The target was a tetratricopeptide repeat protein from Clostridium.

Target sequence: MGFLLNNDGENDFLLADTYSKDDIFWITLRGLISKGKIDEAEDMLFKEAEKNPSMEIYEIGEKMYSLLANKSEEELKKYNFSKEEIDLGLEDLKRLIDKHSL

Starting minibinder sequence: SAEIERLARIVKMPLTKKQLKALIAEFYAVINRRLLEAGGNMSEKVEDEILSLIKLILMAKDKIEEIKKEAAAQGIPDDDN

Predicted structure:
């Protein structure tokens, strides 16, 4: 037994490739944000974090919220989002990860 | 695309937990192939295909959880096959 698997139905030996599952997940969130689907990206992030809490998922969340923080208030408002929700989302994500890590 | 449409139909079939796990592995393999073919260059078409495949992965994972839930409710041991 050479490896510990974190997810049902996923096997590292089937991915003889360059892109990890975390890479692909980040690409997906970034794509949703570029399409203005911020709420869908947040929902996907938090569902994954609830199922598989980890520092890796938290770091992906940080990247997503950093991407949103680089947008103007005007652009965020267009998508029914705000700079305030960035701070709240990061706080909620950290709380969720810490709950399962401690 | 025809490949993604085929995969979408397959994931909606009544599948065992083992078949769903194998399908998830296939979805990740397809995503990796598409990213390698693009050379890391994210066109809108590539983004849409990856998003579609990720949604199929999530659907398959939800079905696995449904199977686990039904087995637990009936007192049946969870089978990895």
């Amino acid at each position: 037994m050479g490896f510990l698997l974190n997810n049902d139905g996923e096997n590292d030996f089937l991915l003889a490739d360059t892109y990890s599952k975390d890479d692909i997940f980040w690409i997906t969130l970034r794509g949703l944000i570029s399409k203005g689907k911020i709420d869908e990206a947040e929902d996907m992030l938090f569902k994954e974090a609830e199922k598989n809490p980890s520092m890796e998922i938290y770091e992906i969340g940080e990247k997503m919220y950093s991407l949103l923080a680089n947008k103007s208030e005007e652009e965020l408002k267009k998508y029914n989002f705000s700079k305030e929700e960035i701070d709240l989302g990061l706080e909620d994500l950290k709380r969720l990860i810490d709950k399962h890590s401690l | 695309s025809a490949e993604i449409e085929r995969l979408a139909r397959i994931v909606k079939m009544p599948l065992t937990k083992k078949q769903l796990k194998a399908l998830i592995a296939e979805f990740y393999a397809v995503i990796n192939r598409r990213l390698l073919e693009a050379g890391g260059n994210m066109s809108e078409k590539v983004e849409d295909e990856i998003l579609s495949l990720i949604k199929l992965i999530l659907m398959a994972k939800d079905k696995i959880e449904e199977i686990k839930k039904e087995a637990a409710a009936q007192g049946i041991p969870d089978d990895d096959n």

All structures and binding outcomes were computed from modelled interfaces; none was measured.

The first variant carried L35W in helix 2 of the binder, where leucine lay against target Y19 and I27. Predicted binding was far weaker than for the starting sequence, which remained the working design. No reliable pose emerged, suggesting that the bulky indole did not fit the space that leucine occupied.

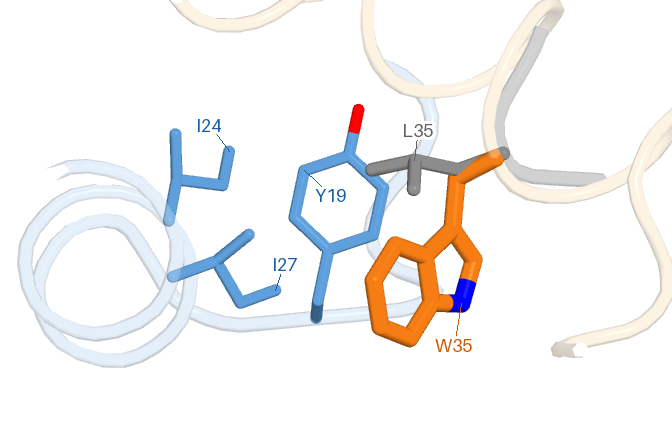
Binder L35W near target Y19, I24 and I27, with the old side chain in gray, the new one in orange and target residues in blue. Only one of the repeated predictions is pictured each time, with dashes for its possible hydrogen bonds; the description keeps to bonds found in a majority of the models.

L58P/K68Q altered helix 3, where L58 touched target M44 and K68 had no lasting contact. The variant scored below the working design and could not be placed with confidence. Proline probably disturbed the helix, although its effect was not separated from that of K68Q.

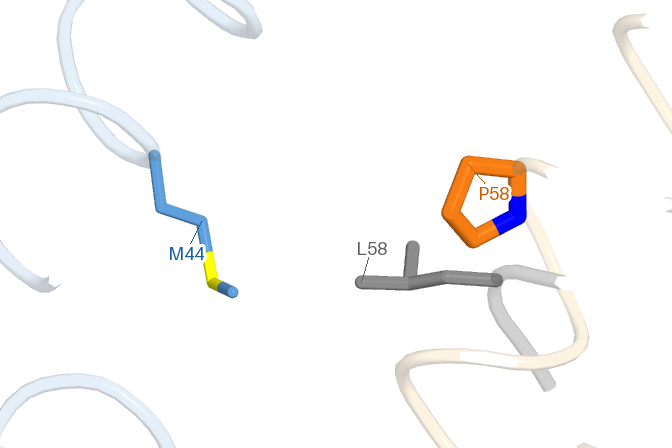
Binder L58P beside target M44.

L35W/G40F again replaced the leucine facing target Y19 and I27, along with a loop glycine that grazed Y19. This was a much poorer predicted binder, with no dependable pose. Since L35W alone had a similar effect, the tryptophan was probably explanation enough, and the added phenylalanine did not compensate.

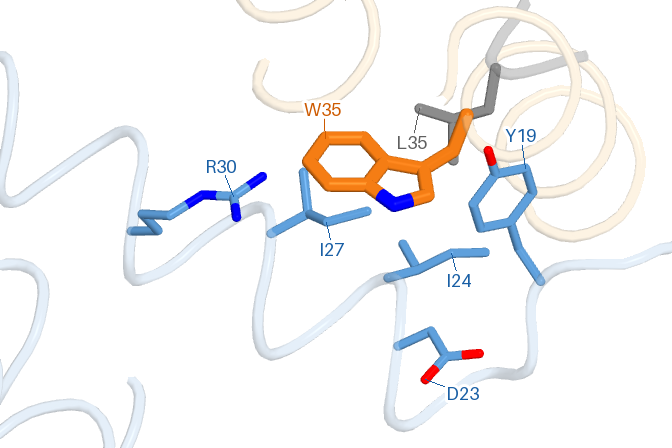
Binder L35W, laid onto the earlier design's pose, near target Y19, I24, I27 and R30.

Y28V/L35M changed two helix 2 residues: Y28, which rested on target K21 and I24, and L35, which met Y19 and I27. Predicted binding was much weaker, and the binder's placement was uncertain. Valine lacks the reach of tyrosine and methionine is more flexible than leucine, so either could have loosened the packing.

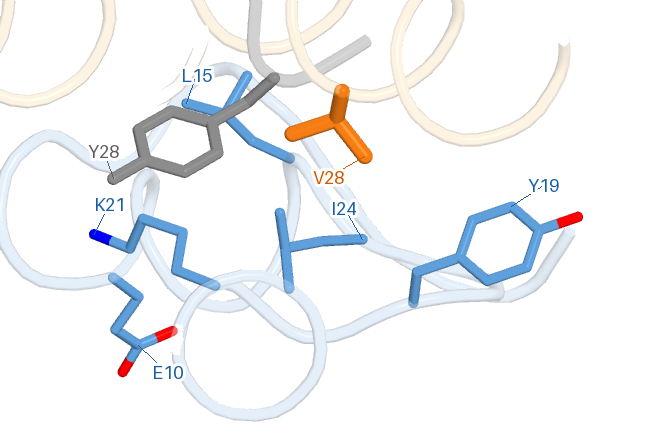
Binder Y28V near target Y19, K21 and I24.

N32S/D62Q replaced two polar residues. In helix 2, N32 lay against target D17 and Y19, hydrogen bonding to D17 and the Y19 backbone; in helix 3, D62 formed a salt bridge with target K51. The variant scored far below the working design and gave no credible pose. Serine may have been too short for those hydrogen bonds, while glutamine lacked the charge for the bridge.

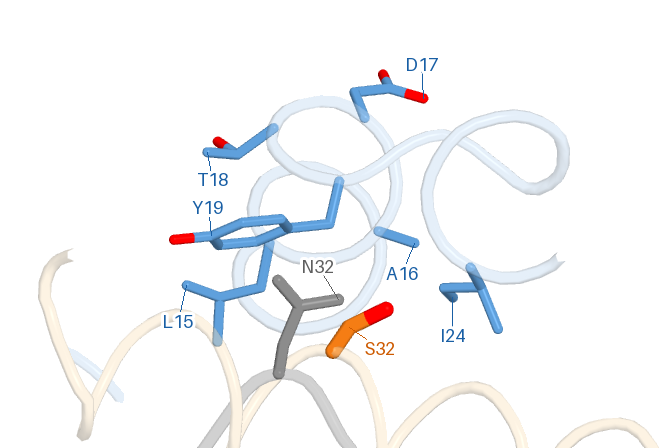
Binder N32S near target D17, T18 and Y19.

Y28H/I54H placed histidines at Y28, which contacted target K21 and I24, and at I54 in helix 3, which contacted target I24 and T28. It was expected to be a weaker binder. In a shifted pose, H28 retained only K21, while H54 met target F25, T28 and M44. Neither histidine packed against I24, and losing that nonpolar cover may have outweighed the new contacts.

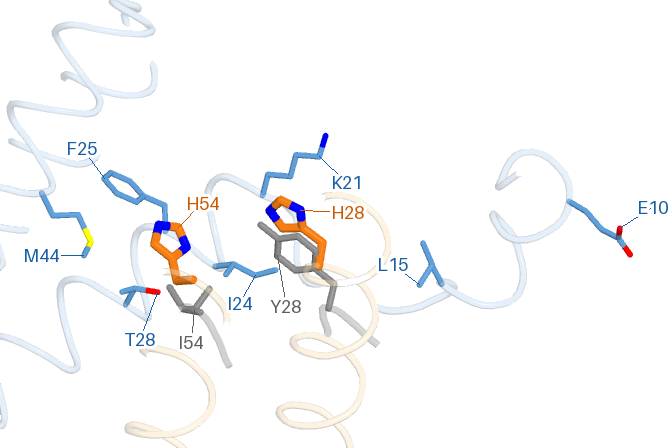
Binder Y28H/I54H among target K21, I24, F25, T28 and M44.

L36R replaced a helix 2 leucine that only brushed target T18 and Y19. Predicted binding was stronger, and the variant became the working design. Arginine packed against T18, with no salt bridge seen. Its long side chain and polar tip probably suited this target loop better than the shorter, wholly nonpolar leucine.

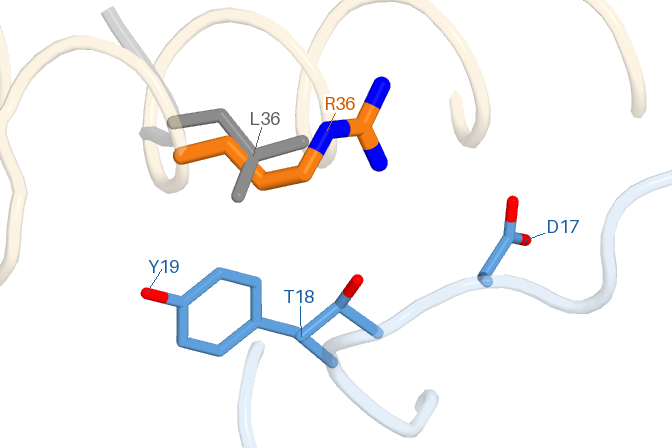
Binder L36R beside target D17, T18 and Y19.

N32Y/D62Q was made on this new background, in which N32 touched target D17 and Y19 and hydrogen bonded to the backbone of T18 and Y19, while D62 paired with target K51. It was a far poorer predicted binder, and no arrangement was well supported. Tyrosine was probably too large to reproduce the backbone bonds, though the loss of charge at binder position 62 may also have mattered.

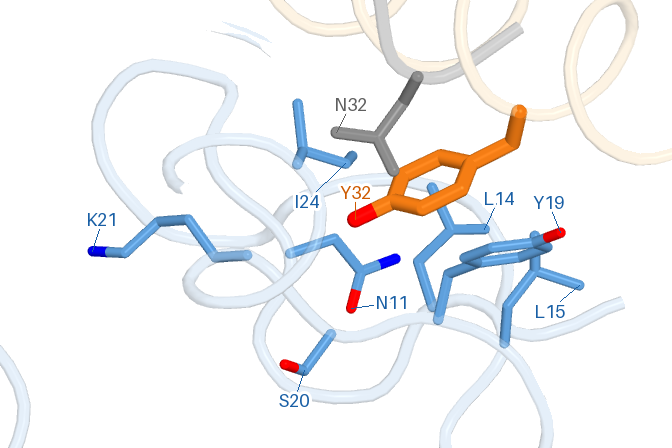
Binder N32Y near target L15, Y19, K21 and I24.

Y28L/L35E exchanged the tyrosine on target K21 and I24 and the leucine on target Y19 and I27. The variant scored far below the working design, and its interface could not be modelled reliably. Burying a carboxylate against nonpolar side chains is usually costly, and removing the aromatic ring may have added to the penalty.

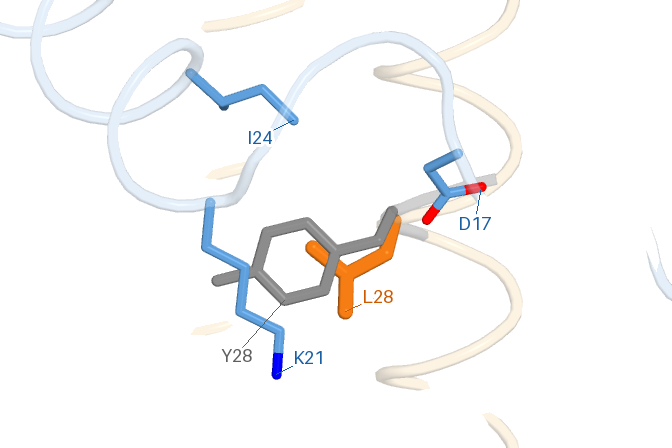
Binder Y28L, laid onto the earlier design's pose, near target D17, K21 and I24.

Y28Q/I54H changed two residues that shared target I24, with Y28 also touching target K21 and I54 target T28. Predicted binding was far weaker. No trustworthy pose was available, but as with the histidine pair, more polar side chains seemed ill suited to the surface around I24.

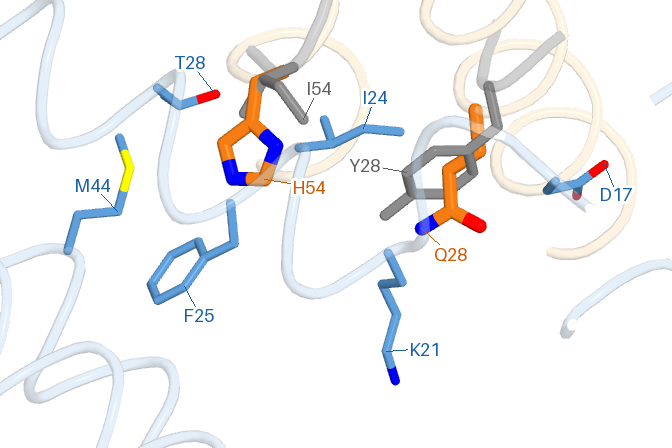
Binder Y28Q/I54H among target K21, I24, F25, T28 and M44.

L51V shortened a helix 3 residue that leaned on target L32. Predicted binding was essentially unchanged, and the working design kept its leucine. Valine touched target T28 as well as L32, and binder I50 gained contact with target I27. These additions brought no evident benefit, perhaps because they only offset the smaller side chain.

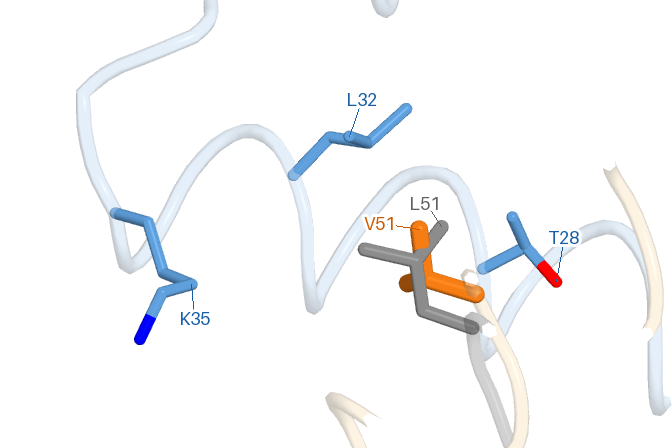
Binder L51V beside target T28, L32 and K35.

Y28S/N32T put small hydroxyl side chains in place of the ring on target K21 and I24 and the amide bonded to the backbone of target T18 and Y19. The variant was expected to be a much weaker binder, and its pose was unresolved. It probably lost both packing and hydrogen-bond geometry, in proportions that could not be separated.

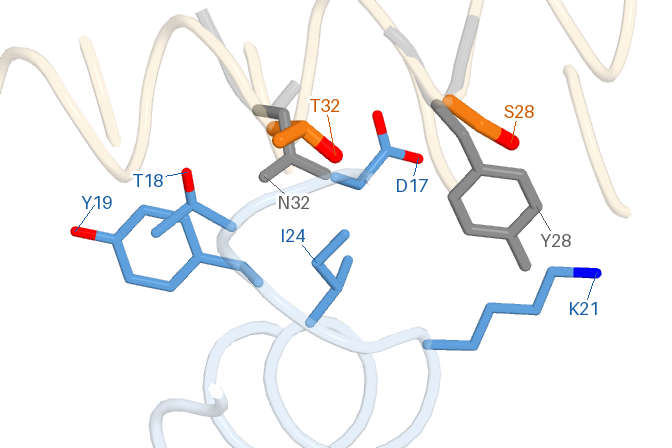
Binder Y28S/N32T, laid onto the earlier design's pose, near target T18, Y19, K21 and I24.

R36Q/L51I replaced the arginine against target T18 and the leucine against target L32. The variant scored above the working design, and both substitutions were carried forward. Q36 only skimmed target T18 and Y19, whereas I51 reached target T28, G31, L32 and K35. The broader fit of isoleucine along the target helix was a plausible cause, although neither substitution was tested alone.

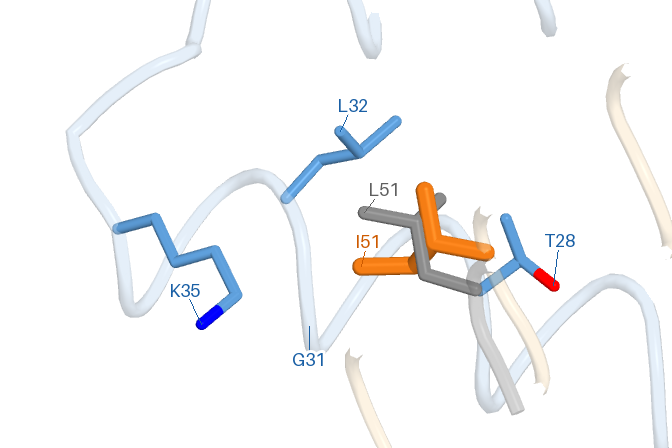
Binder L51I beside target T28, G31, L32 and K35.

D48L changed a helix 3 aspartate that formed a salt bridge with target K35. Predicted binding was much weaker. Leucine still lay against K35 but could not pair with its charge, which suggested that the electrostatic interaction mattered more here than contact alone.

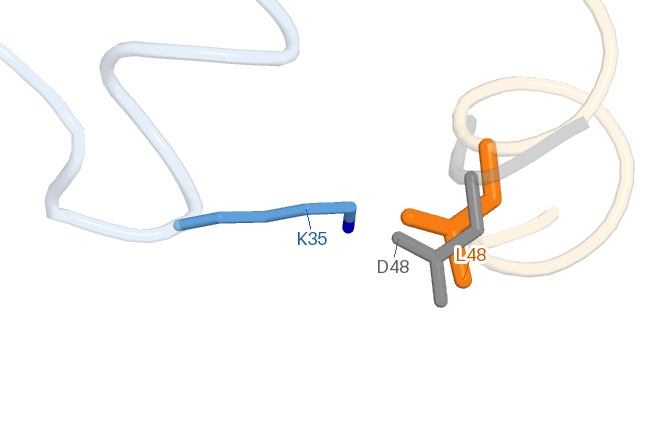
Binder D48L beside target K35.

Q36R/I54Y restored arginine where glutamine lightly touched target T18 and Y19, and enlarged the isoleucine on target I24 and T28. This was a far better predicted binder and became the working design. R36 again packed against T18, Y54 spanned target I24, F25, T28 and M44, and binder E47 gained a hydrogen bond to target S34. Unlike histidine in Y28H/I54H, tyrosine reached F25 and M44 without giving up I24. Fuller coverage of that patch probably helped, but arginine had been favorable before and may have shared in the gain.

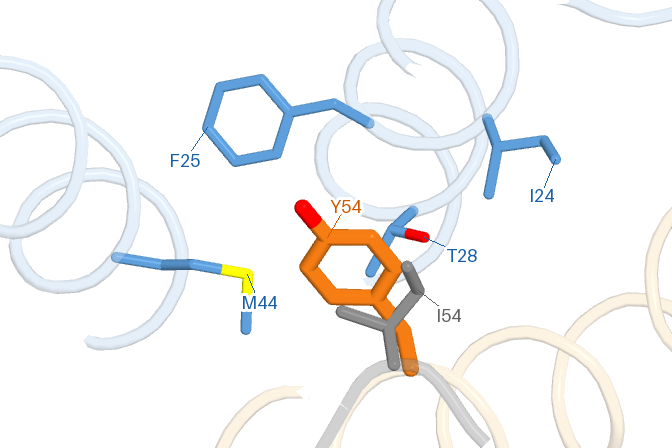
Binder I54Y among target I24, F25, T28 and M44.

L35R introduced a positive charge where leucine sat on target Y19 and I27. The variant scored far below the working design. The binder adopted a different pose, in which R35 made only glancing contact with target F3. Together with L35W, this suggested that the original site required a nonpolar side chain of moderate size.

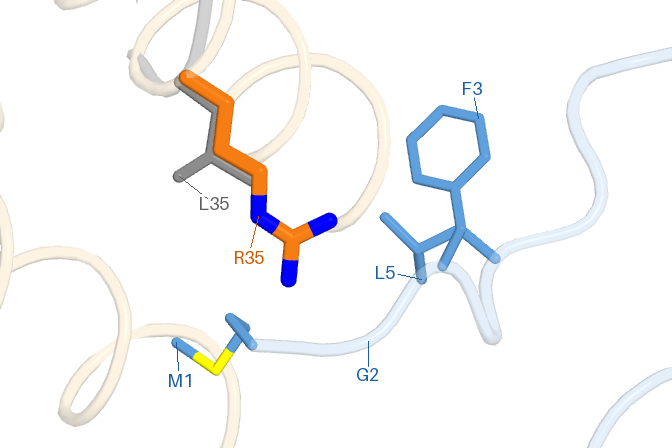
Binder L35R near target M1, G2, F3 and L5, with the old binder laid onto the new pose.

K61M replaced a helix 3 lysine that, in the working design, made marginal contact with target E48. Predicted binding was weaker. The pose shifted, M61 settled against target K21, and binder E47 formed a salt bridge with target K35. These apparently favorable contacts did not explain the decline.

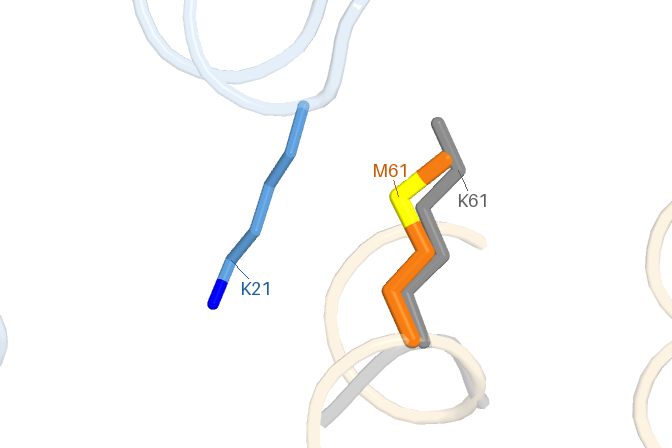
Binder K61M beside target K21, with the old binder laid onto the new pose.

L35T/L58G trimmed two leucines, the first on target Y19 and I27 and the second on target M44. It was a poorer predicted binder and was not retained. T35 kept Y19 but lost I27, G58 made no persistent contact, and binder R36 lost its packing against target T18. Reduced nonpolar contact on both helices was a likely cause, and glycine may also have destabilized helix 3.

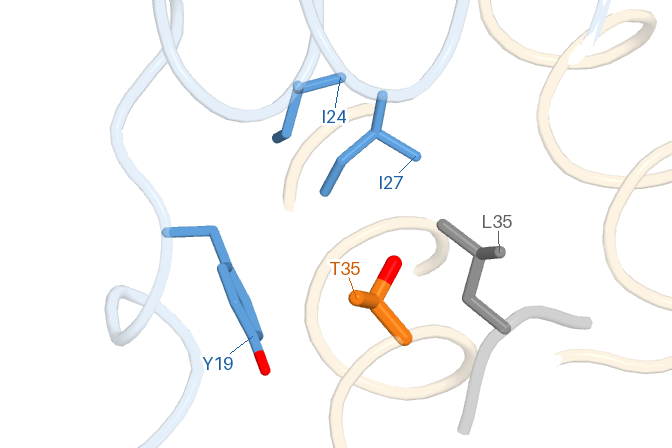
Binder L35T near target Y19, I24 and I27.

The best design overall was the Q36R/I54Y variant, which differed from the starting sequence by L36R/L51I/I54Y. It was expected to be a far stronger binder than the start, and its interface was modelled with confidence.

Final sequence: SAEIERLARIVKMPLTKKQLKALIAEFYAVINRRLREAGGNMSEKVEDEIISLYKLILMAKDKIEEIKKEAAAQGIPDDDN

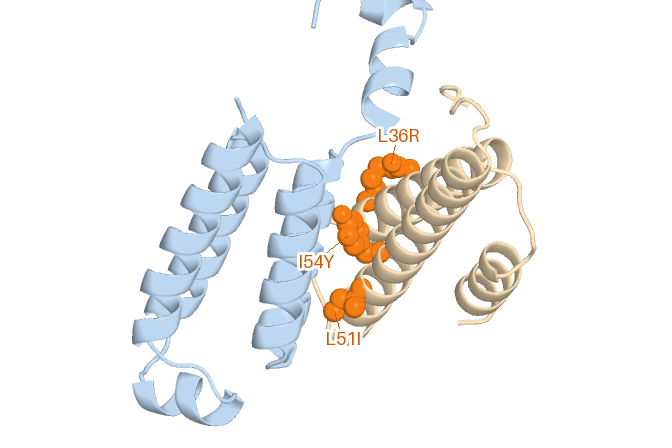
The final complex, with the target in pale blue, the binder in pale orange and the side chains that differ from the start as orange spheres.

Taken together, the predictions favored a binder that covered the target's nonpolar helical surface with helices 2 and 3 and matched the polar groups around it. On helix 2, this meant the ring of Y28 against target K21 and I24, I31 against I24, and a medium-sized aliphatic residue, L35, against target Y19 and I27. The target loop was best met by the amide of N32, bonded to the backbone of T18 and Y19, and by the long side chain of R36. On helix 3, the favored combination placed branched I51 against target G31, L32 and K35, aromatic Y54 across target I24, F25, T28 and M44, and L58 against M44. Around these, binder D48, K55 and D62 paired with target K35, E40 and K51, respectively, and binder E47 hydrogen bonded to target S34.

Single substitutions gave the clearest guidance: the predictions favored arginine over leucine at binder position 36 and disfavored a bulky or positively charged residue at 35, leucine in place of the acid at 48, and methionine in place of lysine at 61. Paired substitutions argued, less directly, against replacing Y28 or N32, neutralizing D62, or placing histidine at 54 or proline or glycine at 58. Added contacts alone did not ensure stronger predicted binding; the favored designs extended their packing while preserving the loop hydrogen bonds and the charge pair with target K35.